Student: Which surface of the target does this nanobody cover?

Tutor: The target is an antitoxin SocA-like Panacea domain-containing protein from Candidatus Avisuccinivibrio stercorigallinarum. The binder covers a helical patch and its neighbouring loops, where several basic side chains surround a tyrosine. Every structure and binding outcome here is computed, and none is measured.

Student: The target sequence is MKAQDLAYAIIDYAQRQRRPVNNISLQHLLFCCALSNYAAREGRLIEDEAFEAWSHGPVIRNIYVEFAHCGARDISKRFDKVQLMPANITKTLNYWLQRGPWDLIDRTCIRNGAWDRSRDPYVRTIIPESYIQEDAQTYGI

The starting nanobody, numbered sequentially rather than by an antibody scheme, is QVQLVESGGGLVQVGGSLRLSCVVSGSIFSDYAAGWYRQAPGKRREMVADILTDGETFYAGSVKGRFTISRDNAKKTSYLQMNNVKPEDTGVYYCRLTNYDDYWGQGTQVTVSS

Modelled complex:
Amino acid sequence: MKAQDLAYAIIDYAQRQRRPVNNISLQHLLFCCALSNYAAREGRLIEDEAFEAWSHGPVIRNIYVEFAHCGARDISKRFDKVQLMPANITKTLNYWLQRGPWDLIDRTCIRNGAWDRSRDPYVRTIIPESYIQEDAQTYGI
Amino acid sequence: QVQLVESGGGLVQVGGSLRLSCVVSGSIFSDYAAGWYRQAPGKRREMVADILTDGETFYAGSVKGRFTISRDNAKKTSYLQMNNVKPEDTGVYYCRLTNYDDYWGQGTQVTVSS
């Protein structure tokens, strides 16, 4: 899927579940979906953009920039239609949307996971897809 | 007012089996996802298994295929069936109820011996 199509689908789905997300939670959910796809052995989910290791977690830069105007507030953008998500991605979202933001951070920023292995105090590095795959295979969901 | 009480912990031999139970007081059980987490000495608490309100299950990669989570809403109880246990399964096992809010049990010790 394209990163923007998935982001819009996640925002719409979360709103329908009455669990709206802000820009930071959206970035963590995007990463959890990518992890889930590798854990299900479906390969790379987000084909057109890479995750970067930022101080607060993994981020897709262009998606973050699109919603930066929301600040820390929930994203209120509404969509007429969104792309269908694979069933394993909907399952992953059902899991994570029942949890607080702390659980998302604990998973995405897990010690020795893909983000932790990639982060640098001075540079927003690209998180290698191989690190994301290894993370998913080691920790599961 | 809500209490979660784990039971069924103890000593188990490598390759053996153990069944953990978590009984919940109060009426909230059927509205919450039920989970099991564990903490080994010197390590962070980690997710082991979760079961959602619709019965969908999730497992940590280290336990998939060996552990089974289940729930009985009428008895307000979640279960963790631990099969083919390994030394790395040793730790304190906590039950958790989650619906954005969290409730935690006090934990039950599981020790895997050779």

The first trial changes the binder's threonine 98 to aspartate, in CDR3. What happens?

Tutor: It is predicted to be severely damaging. Thr98 hydrogen-bonds to the target's Arg99 and rests against it, whereas the aspartate variant cannot be placed reliably. An acid beside arginine sounds attractive, but threonine's neutral, branched shape may fit better.

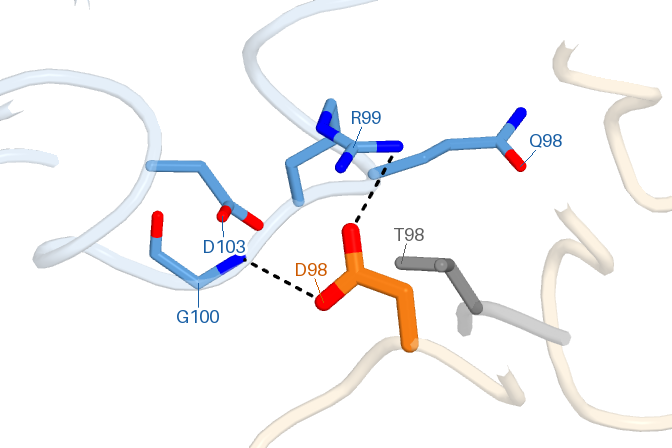
Threonine 98 to aspartate near the target's Arg99 and Asp103, with the old side chain gray, the new one orange and target residues blue. Here and below, any dashes link polar atoms that lie close in one sampled model; a bond that most other predictions lack is treated as absent in the text.

Student: What about leucine 52 to phenylalanine in CDR2, with arginine 96 to phenylalanine in CDR3?

Tutor: Expect a much weaker binder, with no dependable docking. Leu52 lies against the target's Asn94 and Tyr95, and Arg96 forms a salt bridge with its Asp103. Added bulk or lost charge could be responsible, but the two swaps cannot be separated.

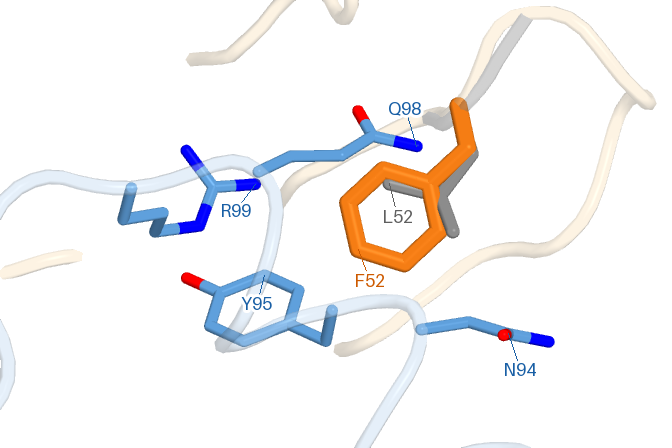
Leucine 52 to phenylalanine, laid onto the earlier pose beside the target's Asn94 and Tyr95.

Student: And aspartate 31 to threonine in CDR1, with tyrosine 100 to arginine in CDR3?

Tutor: This pair is predicted to improve binding and becomes the running best. Neither residue at position 31 keeps steady contact. Like the tyrosine, Arg100 leans on the target's Arg19 and pairs backbone to backbone with Gln98, but it adds hydrogen bonds to the backbones of Arg19 and Leu97. These may outweigh the nearby positive charge and the loss of the binder's Glu56 salt bridge to the target's Lys91, though neither swap is tested alone.

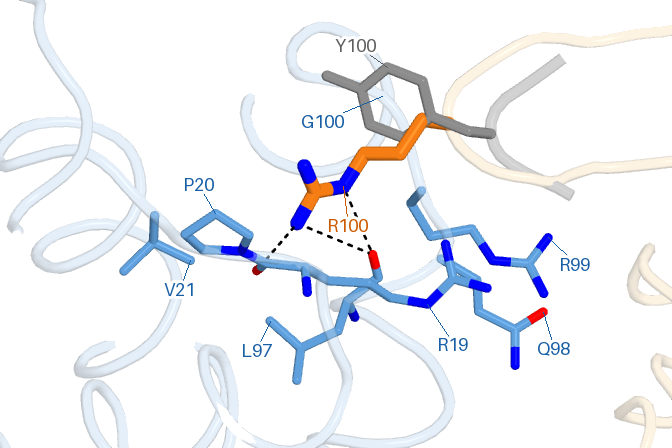
Tyrosine 100 to arginine beside the target's Arg19, Leu97 and Gln98.

Student: With both carried forward, how does aspartate 102 to serine in CDR3 fare?

Tutor: It is predicted to be advantageous and joins the running best. Asp102 sits near the target's Asp103, while serine makes no lasting contact. Relief of repulsion probably explains the gain, even though the binder's Asp50 loses a hydrogen bond to the target's Tyr95.

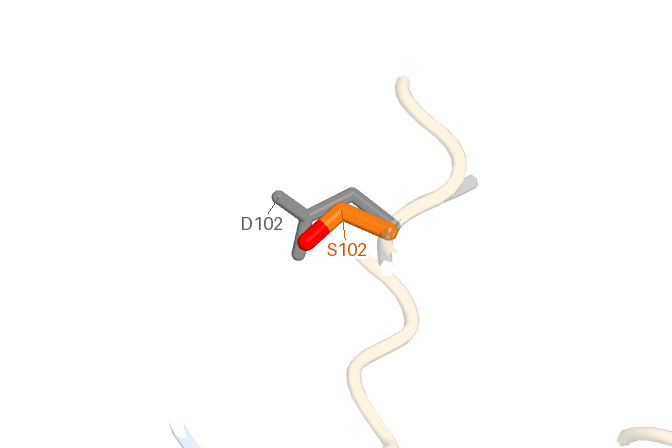
Aspartate 102 to serine, with no target residue close enough to draw.

Student: What does arginine 96 to lysine do?

Tutor: It is predicted to impair binding greatly. Lysine keeps the salt bridge to the target's Asp103 and remains near its Arg99, and the binder's Thr98 even regains a hydrogen bond to Arg99. The contacts don't explain the drop, though arginine's broad, flat tip may matter.

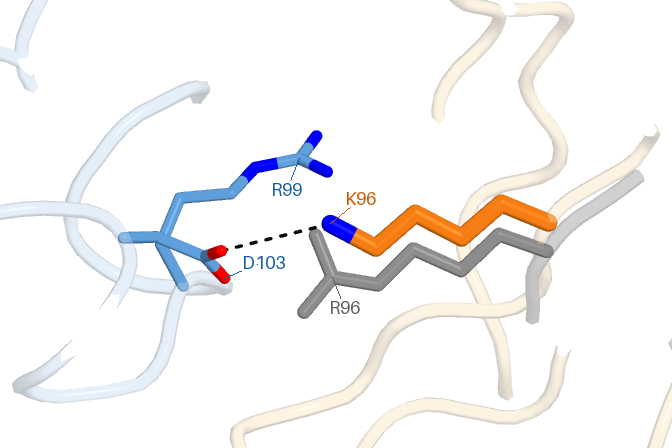
Arginine 96 to lysine beside the target's Arg99 and Asp103.

Student: How about phenylalanine 58 to asparagine, in CDR2?

Tutor: That is expected to be a far weaker binder. The ring lies against the target's Lys91 and Tyr95, and with asparagine the binding position becomes uncertain. A small polar amide probably cannot cover the same nonpolar surface.

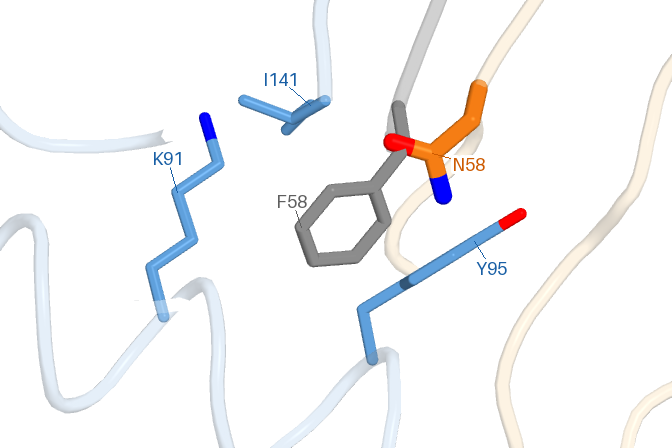
Phenylalanine 58 to asparagine near the target's Lys91, Tyr95 and Ile141.

Student: What comes of leucine 52 to valine?

Tutor: The swap is predicted to be very damaging. In the running best, leucine touches the target's Asn94, whereas valine touches Gln98 instead. The shorter side chain seems unable to fill the same space.

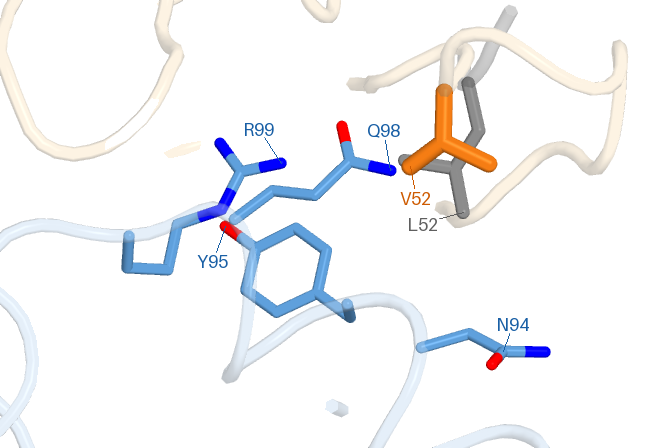
Leucine 52 to valine near the target's Asn94, Tyr95 and Gln98.

Student: And leucine 52 to alanine?

Tutor: Again, a much weaker binder is expected. Alanine gives up the contact with the target's Asn94 and finds no steady replacement. The binder's Glu56 also loses its hydrogen bond to Asn94, and Arg100 loses its bonds to the backbones of Arg19 and Leu97. Leucine may therefore help seat the whole interface.

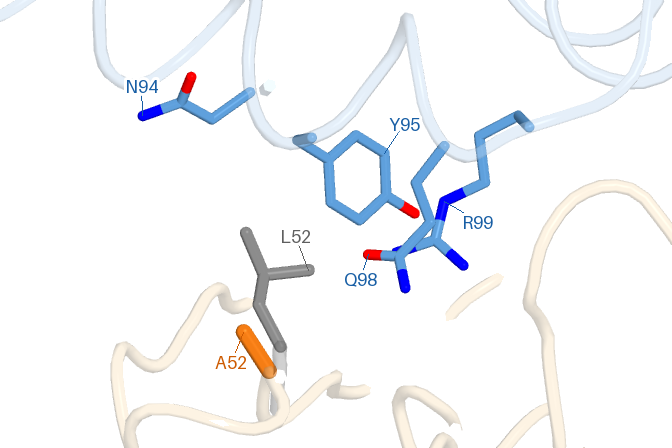
Leucine 52 to alanine near the target's Asn94 and Tyr95.

Student: Where does aspartate 50 to serine, in CDR2, lead?

Tutor: It is predicted to impair binding sharply. Serine still touches the target's Tyr95, but the salt bridge to Arg99 becomes a hydrogen bond. The binder's Leu52 and Thr98 gain contacts, while Arg100 loses hold of the target's Arg19 and Leu97. This suggests that a neutral hydroxyl is a poor substitute for the charge.

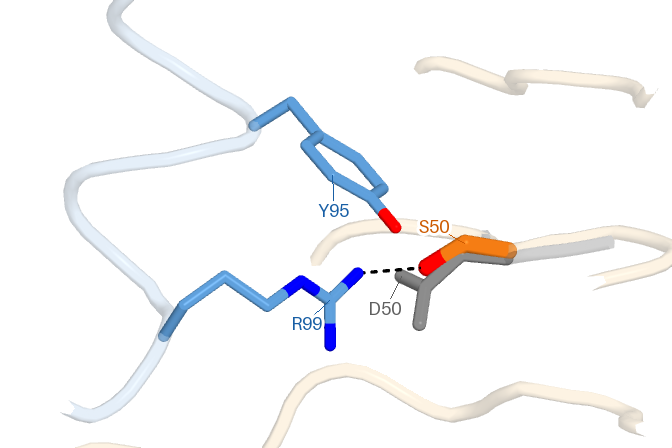
Aspartate 50 to serine beside the target's Tyr95 and Arg99.

Student: What happens with phenylalanine 58 to methionine?

Tutor: The prediction is for a far weaker binder. Methionine keeps contact with the target's Lys91 and Tyr95 and adds Ile141. Elsewhere, the binder's Leu52 reaches Tyr95 and its Asp54 bonds to Asn94, but hydrogen bonds from Glu56 to Asn94 and from Arg100 to Leu97 disappear. Given the asparagine result too, I infer that a rigid ring matters here, beyond being nonpolar.

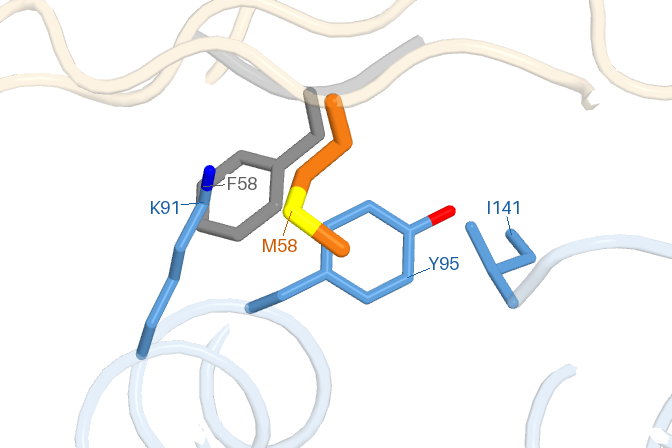
Phenylalanine 58 to methionine beside the target's Lys91, Tyr95 and Ile141.

Student: Take aspartate 50 to tyrosine with glutamate 56 to tyrosine, both in CDR2.

Tutor: Together they are predicted to be highly damaging, and the complex has no trustworthy arrangement. Asp50 can no longer pair with the target's Arg99, and Glu56, which touches Lys91 and bonds to Asn94, is gone too. Bulky neutral rings may suit this basic surface poorly, but the trial cannot apportion blame.

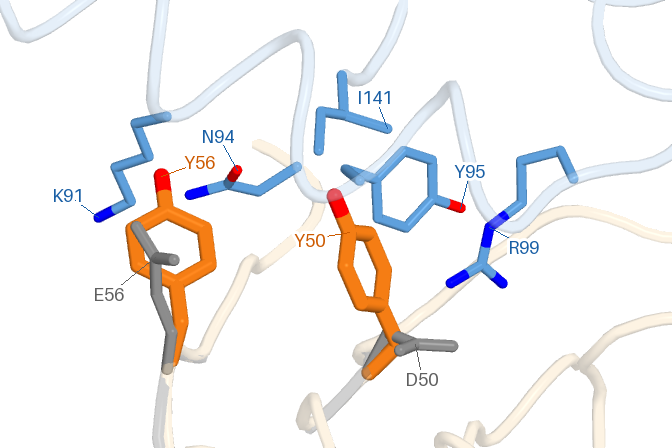
Aspartate 50 and glutamate 56 to tyrosine, laid onto the earlier pose near the target's Lys91, Asn94, Tyr95 and Arg99.

Student: What about aspartate 54 to asparagine, also in CDR2?

Tutor: This is expected to be a stronger binder, and it becomes the running best. Aspartate has no steady contact, and asparagine only grazes the target's Asn94. However, the binder's Leu52 regains contact with Tyr95, and the backbone of Thr57 hydrogen-bonds to Lys91. Removing the charge may let the loop settle more snugly.

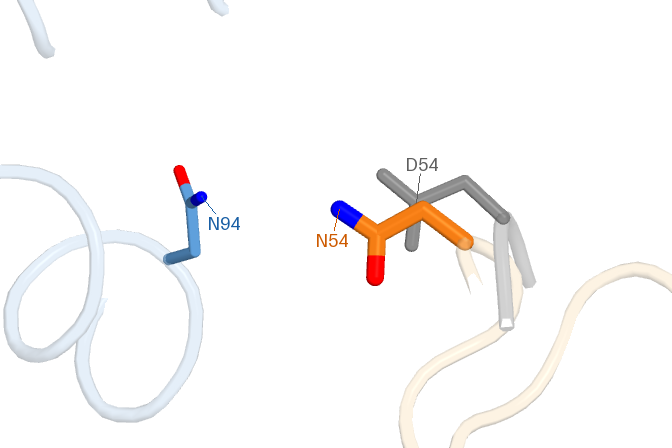
Aspartate 54 to asparagine near the target's Asn94.

Student: On that design, what does arginine 96 to glutamate do?

Tutor: It is predicted to impair binding substantially. Glutamate turns an unfavorable approach to the target's Arg99 into a salt bridge, but gives up the bridge to Asp103. New contacts from the binder's Tyr37, Asp50 and Leu52 do not compensate. Since lysine keeps that bridge and also fares poorly, the position seems to need arginine's shape as well as its charge.

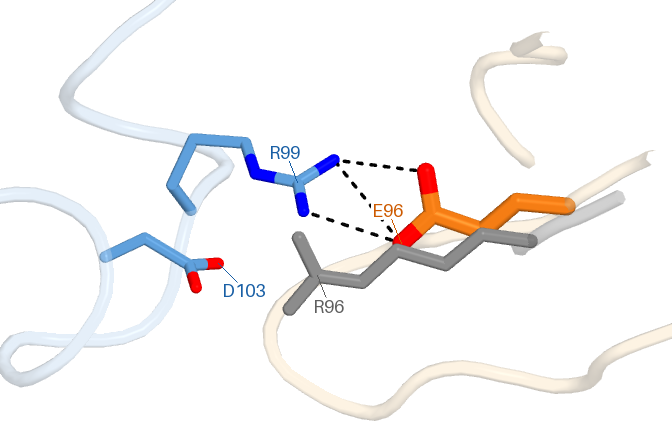
Arginine 96 to glutamate beside the target's Arg99 and Asp103.

Student: And aspartate 50 to tyrosine on its own?

Tutor: It is predicted to be severely damaging even alone. Aspartate fits against the target's Tyr95 and pairs with Arg99, while the tyrosine variant finds no reliable placement. Like serine, tyrosine lacks the negative charge, and it may also crowd the site.

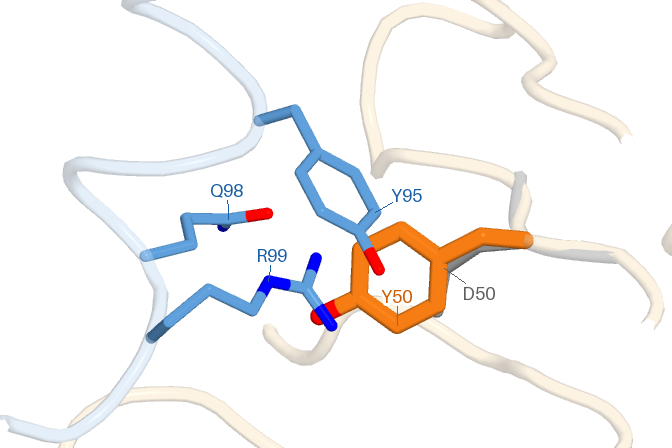
Aspartate 50 to tyrosine, laid onto the earlier pose near the target's Tyr95, Gln98 and Arg99.

Student: How does aspartate 50 to serine do with glutamate 56 to proline?

Tutor: A far weaker binder is expected, with its position on the target unresolved. The swaps remove the groups that pair with the target's Arg99 and hydrogen-bond to Asn94. Proline might also distort the loop, but serine alone is already costly, so proline's share is unknown.

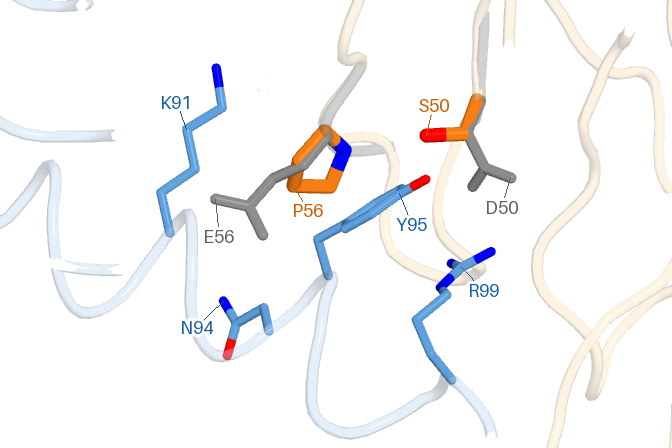
Aspartate 50 to serine and glutamate 56 to proline, laid onto the earlier pose near the target's Asn94, Tyr95 and Arg99.

Student: Which design is best overall?

Tutor: It combines aspartate 31 to threonine, aspartate 54 to asparagine, tyrosine 100 to arginine and aspartate 102 to serine. It is expected to be a much stronger binder than the start, and its interface is modelled with confidence. Its sequence is QVQLVESGGGLVQVGGSLRLSCVVSGSIFSTYAAGWYRQAPGKRREMVADILTNGETFYAGSVKGRFTISRDNAKKTSYLQMNNVKPEDTGVYYCRLTNRDSYWGQGTQVTVSS

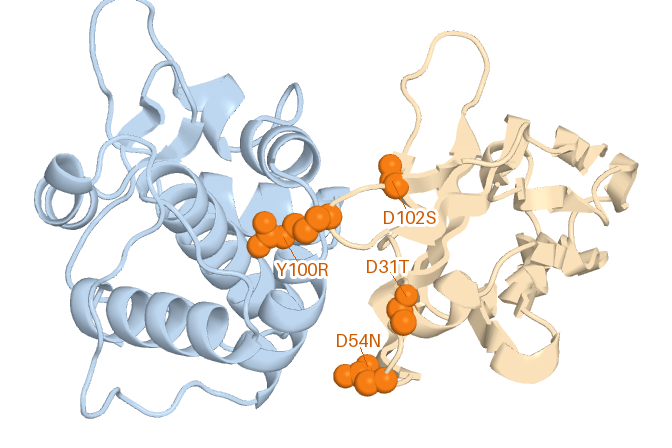
The whole final complex, with the target pale blue, the binder pale orange and side chains that differ from the start as orange spheres.

Student: So what does this target want from a binder?

Tutor: The predictions favor nonpolar cover around the target's Tyr95, from the binder's Leu52, aromatic Phe58 and framework Met47. They favor a small acid at binder position 50 and threonine at 98 against the target's Arg99, and arginine at 96 facing Asp103. The binder's Asn99 bonds to the target's Arg19, and Arg100 reaches the backbones of Arg19 and Leu97, though its benefit is seen only alongside Thr31. At the edges, neutral polar residues at 54 and 102 are preferred to aspartate.

The predictions argue against shrinking Leu52, removing the ring at 58, neutralizing Asp50, putting aspartate at 98, or replacing Arg96, even with lysine.